The target is the FabA/FabZ beta-hydroxyacyl-(acyl-carrier-protein) dehydratase from Hallella multisaccharivorax.

Target sequence: MMNILKNLLYKIDSNEASHDNTIFHIALIKDSWIYRAHFPGNPVTPGVCIVQTALELLEQIINCELEITEVKDIRFLHILSPVACPKVDFVFTTIINTGGDISTMVNVMKNNTTFAQLSFTARNIPNKEAK

Starting minibinder sequence: MKFIELIAKLKVKDGEYDIELEISEDDDGDITFKLKSDDGKFKVTTSDSKEVLIEGIKMFRELMREKKEAQNNPKIKEEIEEMIEVLFKFVF

Predicted starting complex, target first:
């Protein structure tokens, strides 16, 4: 529904949920126009896109539309290149849903490398479709 | 009198499209982002990188919506993509 980047910047290869974590295994689309723009000859995932991807994956977990209302902490630790790292995991370690207010912690990582750590709150956008 | 430096200004006005992105900085180091589009106006003035990111995401989503509406107009699509590229440089 609010899938702006899905199938444009990334594809979901698979996902898994356990008691403690929800993990998305993501394939980055290196031929995306976004990577041609950022940067020609040296594709780098924009920080905005990392956060937007996390939001879209969270919307899939919660099964509703969300908008970010607060950033508690965001750290970009390593450059995420679709060439150097075509597959990356988004690991949701905390998801707290309080009446449509969703707080989460996400590690964006592959193997022994953590590319980003995200902590943000998003608001549930209530579906107004009722009979 | 506050001194304001214009960092970037991009505008598309062609028939049904009226989109403007402006980025400026004042003497205090506060950055103002303005996006005007067919569906609304977005403005934030801040020196807080978290606020820049939140508003940057909103502007990115609006520009992507406009890009989708312009999918059959390659020239307008490319101009919107240029706006998004500028946004990427200032919002991480």
């Amino acid at each position: 529904m609010m899938n702006i980047l899905k199938n444009l910047l990334y594809k979901i290869d698979s996902n898994e949920a356990s008691h403690d974590n929800t993990i998305f295994h993501i394939a980055l689309i290196k031929d995306s126009w976004i990577y041609r723009a950022h940067f020609p000859g040296n594709p780098v995932t924009p920080g905005v896109c990392i956060v937007q991807t996390a939001l879209e994956l969270l919307e899939q977990i919660i099964n509703c539309e969300l908008e970010i209302t607060e950033v508690k902490d965001i750290r970009f630790l390593h450059i995420l290149s679709p060439v150097a790292c075509p597959k990356v995991d988004f690991v949701f370690t905390t998801i707290i849903n309080t009446g449509g207010d969703i707080s989460t912690m996400v590690n964006v990582m592959k193997n022994n490398t953590t590319f980003a750590q995200l902590s943000f709150t998003a608001r549930n956008i209530p579906n107004k479709e009722a009979k | 009198m506050k001194f304001i430096e214009l960092i970037a200004k991009l505008k598309v006005k062609d028939g049904e499209y009226d989109i403007e992105l402006e980025i400026s900085e004042d003497d205090d180091g506060d950055i103002t982002f303005k996006l005007k589009s067919d569906d609304g106006k977005f403005k934030v003035t801040t020196s807080d990188s978290k606020e820049v990111l939140i508003e940057g995401i909103k502007m990115f989503r609006e520009l992507m919506r406009e890009k989708k509406e312009a999918q059959n107009n390659p020239k307008i699509k490319e101009e919107i993509e240029e706006m998004i590229e500028v946004l990427f440089k200032f919002v991480f």

All structures and binding outcomes here are computed rather than measured.

Is the E81Q mutant worth pursuing for binding? No, it is predicted to bind far worse than the baseline, the best design so far, which is now the starting sequence. E81, on the binder's second interface helix, rests against the target's W33. Glutamine keeps the shape but drops the charge, and no reliable complex emerges. The contact with W33 alone does not explain this.

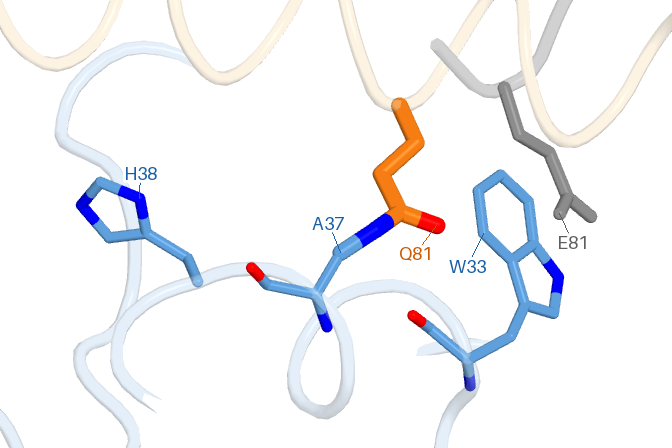
E81Q near target W33, A37 and H38, with the old side chain in gray, the new one in orange and target residues in blue. Dashes in these pictures mark polar contacts in a single prediction; the discussion ignores those that don't recur across predictions.

After F88Y, does binding go down? Yes, it is predicted to fall sharply. On the same helix, F88 nestles among target I34, H38, P46 and C49. Tyrosine reaches only P46 and V48, the binder shifts, and its E85 leaves target A37. The added hydroxyl probably fits poorly in this largely nonpolar pocket.

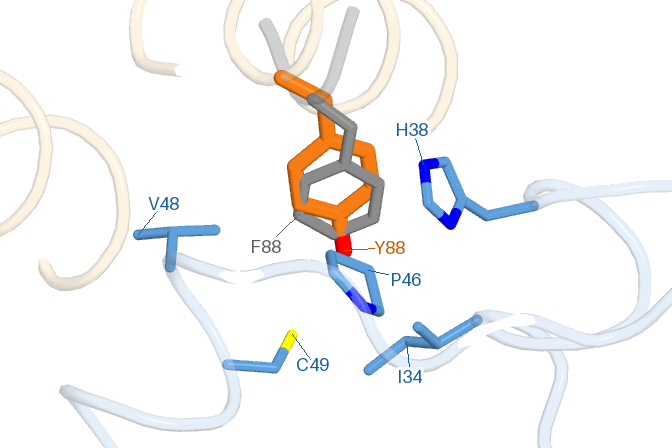
F88Y with target I34, H38, P46, V48 and C49.

Does E81R reduce the binder's affinity for the target? Yes, the predicted loss is large. A longer, positive side chain replaces the glutamate beside target W33, and the binder can no longer be placed reliably. Since neutral glutamine also fares badly, the negative charge may matter, although E81 has no evident charged partner on the target.

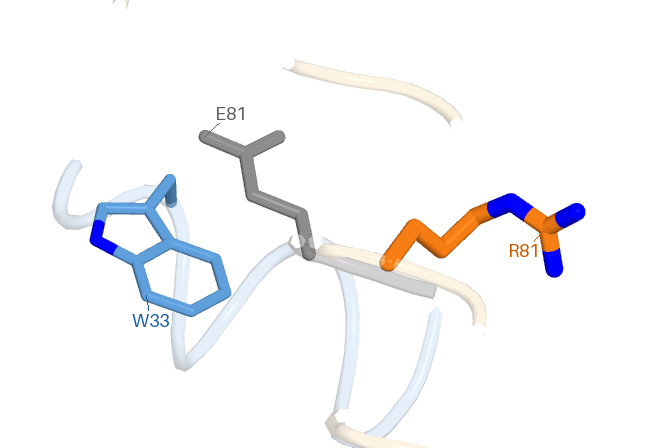
E81R beside target W33, with the mutant laid onto the baseline's pose.

Is R61H tolerated without loss of affinity? Yes, predicted affinity is about the same, and the baseline is retained. R61, on the binder's first interface helix, lies against target I4 and Q52. Histidine keeps both and adds a hydrogen bond to Q52, while binder F60, E85 and F88 pick up target I4, H38 and V48, respectively. These additions bring no clear gain, but the position evidently has room for another polar residue.

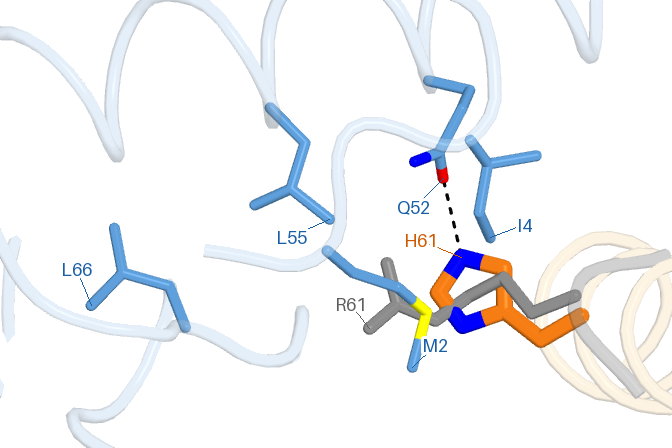
R61H with target M2, I4, Q52, L55 and L66.

What consequence does E81L have for binding? Predicted binding becomes weaker. Leucine keeps the contact with target W33 and adds A37. On the first helix, I54 gains target I68, and R61 gains L55 and a salt bridge to E59. However, binder K67 and I84 both lose W33, and L53 loses target I74. Nonpolar contact may partly make up for the missing glutamate, but none of these replacements matches it.

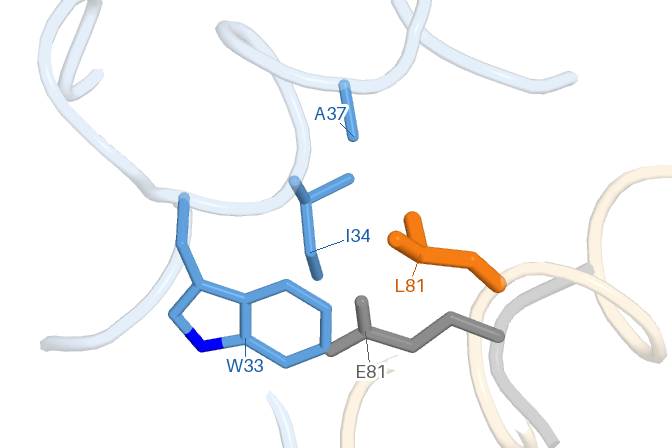
E81L with target W33, I34 and A37, the old binder laid onto the new pose.

Is F60L worth pursuing? Not for binding, which is predicted to stay about level, so the edit is not kept. F60, on the first helix, covers target L5 and V48. Leucine holds V48 and trades L5 for Q52, while binder R61 forms a salt bridge to target E59 and F88 gains V48. In this background, leucine seems to supply enough nonpolar surface to stand in for the ring.

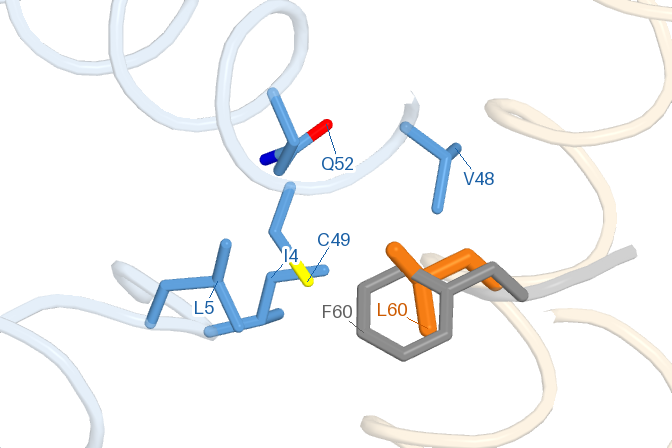
F60L with target I4, L5, V48, C49 and Q52.

With L53M, does binding drop? No, it is predicted to rise, and this mutant becomes the baseline. L53, on the first helix, touches target V48 and I74. Methionine keeps V48 and exchanges I74 for V51 and F76, and binder F60 gains target I4. The longer, flexible side chain probably settles more fully into this hydrophobic patch between a target helix and strand.

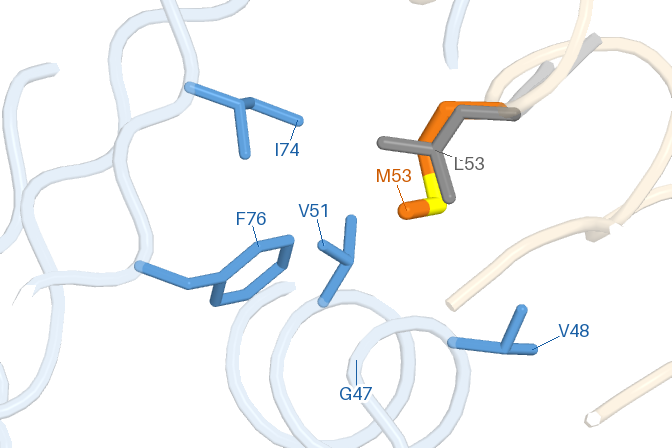
L53M with target G47, V48, V51, I74 and F76.

Does F88K lower affinity? Yes, it is predicted to lower it greatly. In the new baseline, F88 sits among target I34, P46, V48 and C49, whereas the lysine mutant yields no dependable binding arrangement. Lysine lacks the flat ring and would bring a charge into nonpolar surroundings, both plausible costs.

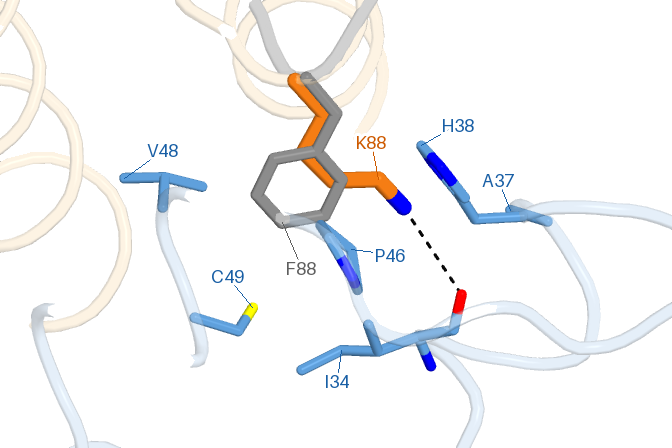
F88K with target I34, A37, H38, P46, V48 and C49.

Can the binder take I84P without losing affinity? No, the modelled loss is severe. I84 leans on target W33 from within the second helix, and with proline there the complex cannot be modelled with confidence. Proline has no backbone NH for helical hydrogen bonding, so it probably distorts the helix that also carries E81 and F88.

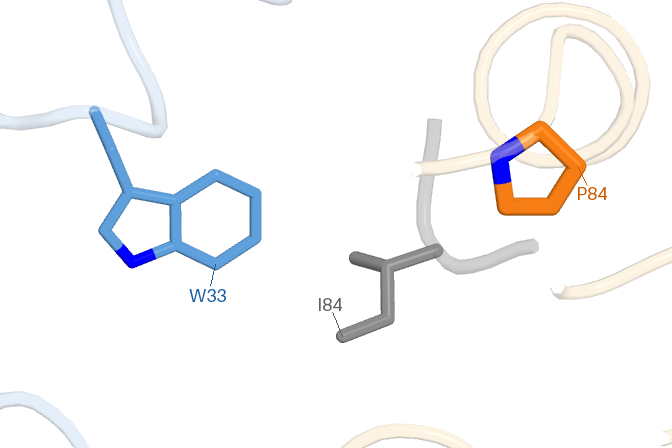
I84P beside target W33, with the mutant laid onto the baseline's pose.

What does I57E do to binding? It weakens it in the prediction. I57, on the first helix, meets target V51, while glutamate touches I68 instead. Nearby, binder M53 gains target I74, R61 gains Q52, and F60 swaps I4 for C49. The likely cost is exchanging a good hydrophobic contact for a carboxylate in a nonpolar part of the interface.

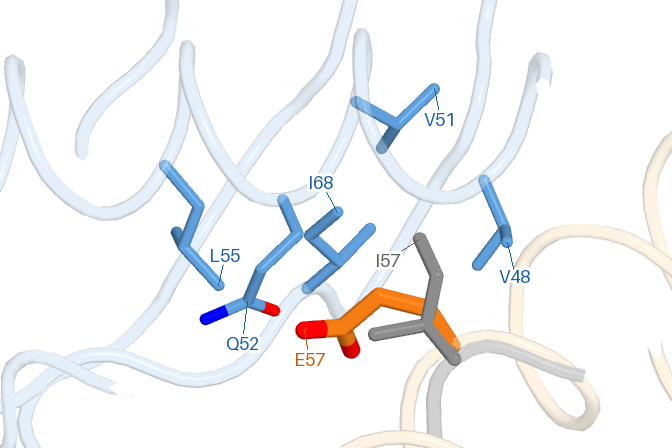
I57E with target V48, V51, Q52, L55 and I68.

Is the F60R mutant worth taking further? No, it is expected to bind far worse. The baseline's F60 spans target I4, L5, V48 and Q52, but with arginine the binder finds no convincing position. Arginine is bulky too, so the trouble is probably its charged tip on a mostly hydrophobic surface.

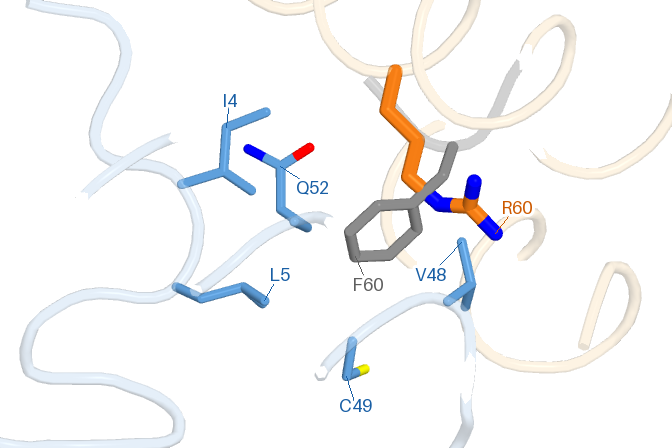
F60R with target I4, L5, V48, C49 and Q52.

Does binding decline after F60I? Yes, steeply, according to the prediction. Isoleucine keeps only target V48, giving up I4, L5 and Q52. New salt bridges from binder D38 to target K131 and from binder R61 to target E59 do not compensate. Leucine is tolerated here, so branching close to the backbone may limit isoleucine's reach or strain the helix. The comparison is imperfect, because the leucine mutant lacks L53M.

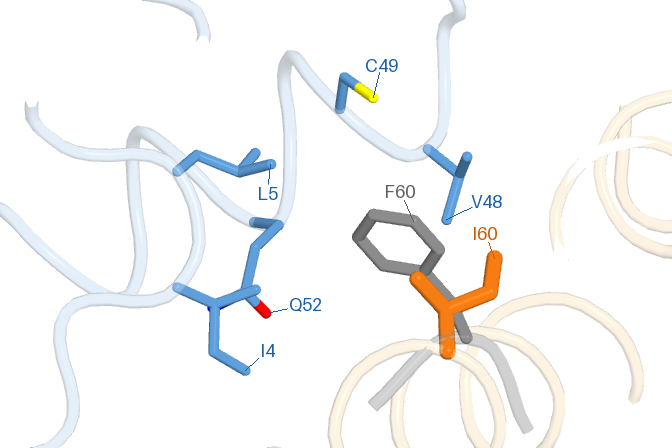
F60I with target I4, L5, V48, C49 and Q52.

Does K50E reduce affinity? Yes, predicted affinity falls. K50, on the first helix, lies along target V71 and K72 and hydrogen bonds to the K72 backbone. Glutamate retains only V71 and sits close to the target's negatively charged D73. Elsewhere, binder F60 trades target I4 for C49, and R61 gains Q52. Repulsion from D73 is a likely cause, perhaps together with the lost hydrogen bond.

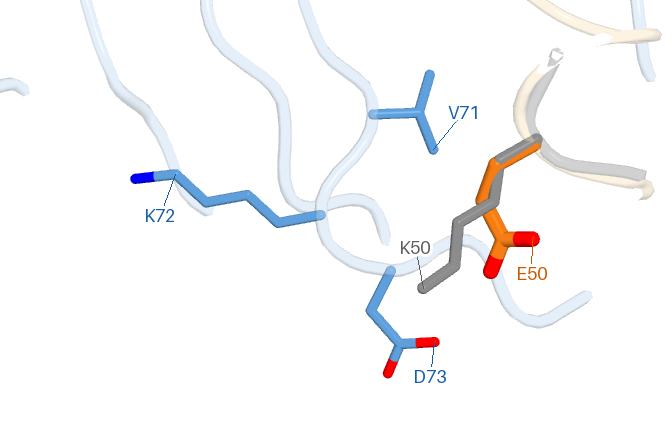
K50E with target V71, K72 and D73.

Is F92G tolerated without loss of affinity? Yes, and predicted affinity even improves, so it joins L53M in the baseline. F92, the binder's last residue, lies in a loop against target V44, P46 and G47. Glycine gives up that packing and makes backbone-to-backbone hydrogen bonds with target G47 and V48. Binder E85 also gains target H38, while K50 loses its hydrogen bond to K72. Removing the ring probably lets the chain end approach the start of the target's helix, where backbone groups are free to pair.

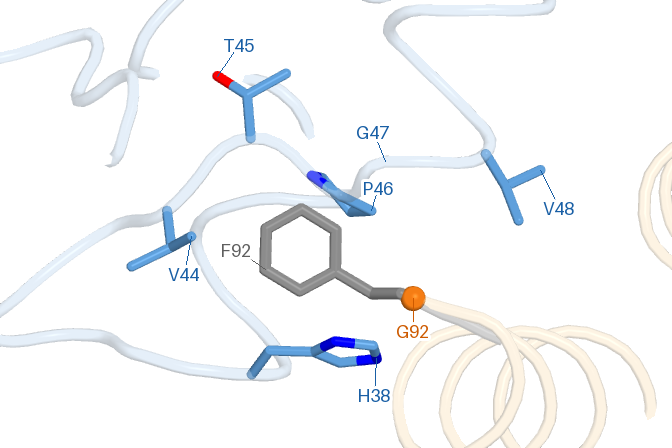
F92G with target H38, V44, T45, P46, G47 and V48.

What consequence does F88Y have on this baseline? Predicted binding becomes much weaker. F88 now touches target I34, H38, P46, V48 and C49, and with tyrosine no trustworthy complex is obtained. The same edit also costs the starting design dearly, which suggests that the pocket rejects the hydroxyl in either background.

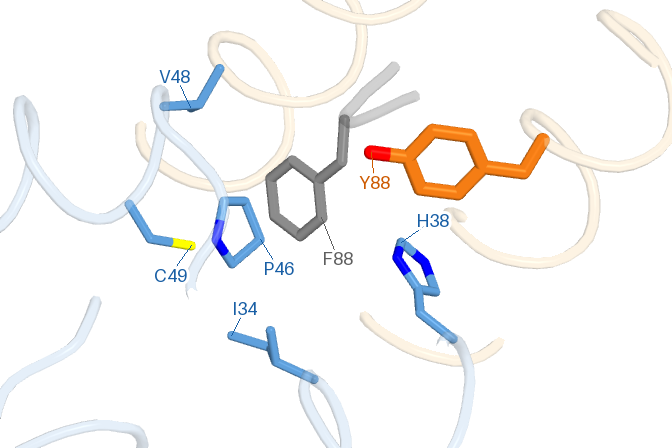
F88Y with target I34, H38, P46, V48 and C49, the mutant laid onto the baseline's pose.

Is R65K worth pursuing for binding? No, it is predicted to bind far worse. R65, on the first helix, touches target M1. Lysine preserves the positive charge, yet the binder's placement becomes uncertain. The modest contact with M1 does not account for so large an effect.

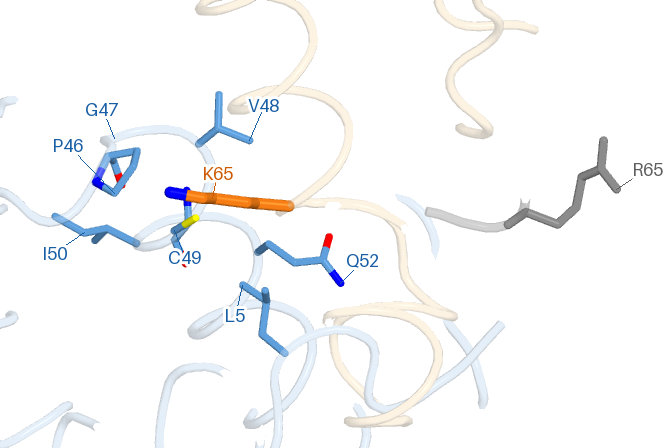
R65K with target L5, P46, G47, V48, C49, I50 and Q52, the mutant laid onto the baseline's pose.

After F88H, does binding go down? Yes, the predicted drop is large. Histidine offers a smaller, more polar ring to the pocket of target I34, H38, P46, V48 and C49, and no reliable complex results. Taken with tyrosine and lysine, this suggests that the site needs a large side chain free of polar groups.

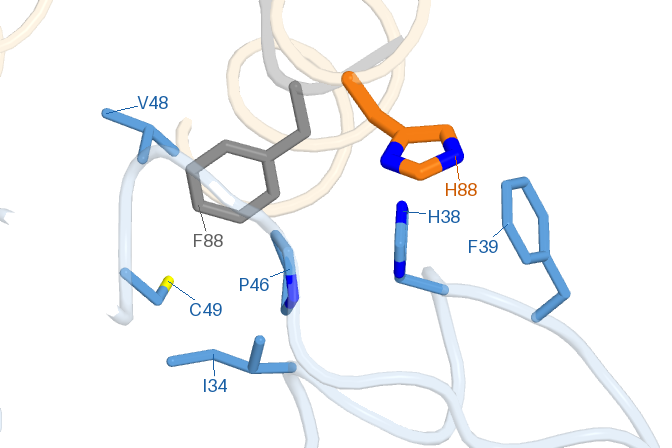
F88H with target I34, H38, F39, P46, V48 and C49.

The best design overall carries L53M+F92G. It is predicted to bind far better than the starting design, with a confidently modelled interface.

Final sequence: MKFIELIAKLKVKDGEYDIELEISEDDDGDITFKLKSDDGKFKVTTSDSKEVMIEGIKMFRELMREKKEAQNNPKIKEEIEEMIEVLFKFVG

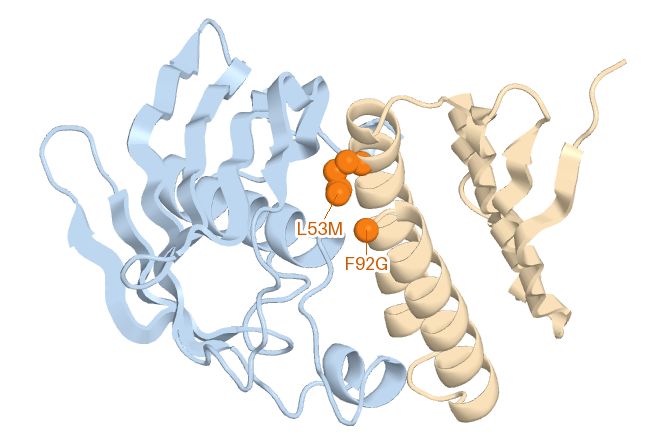
The whole final complex, with the target in pale blue, the binder in pale orange and the side chains that differ from the start as orange spheres.

The predictions favor a binder that surrounds target V48 with hydrophobic side chains from both interface helices. On the first, they favor methionine at 53 to reach target V51 and F76, isoleucine at 57, and phenylalanine at 60 to cover target I4 and L5, with leucine a possible substitute. On the second, they favor phenylalanine at 88 in the pocket by target P46, and E81 and I84 against target W33. Glycine at 92 suits the chain end, where its backbone can bond to target G47 and V48.

Among the binder's polar positions, 61 accepts arginine or histidine, lysine outperforms glutamate at 50, and E81 and R65 are best retained, although their contacts do not show why. The predictions argue against polar or charged groups at 88, glutamate at 57, arginine or isoleucine at 60, negative charge near target D73, and proline within the second helix.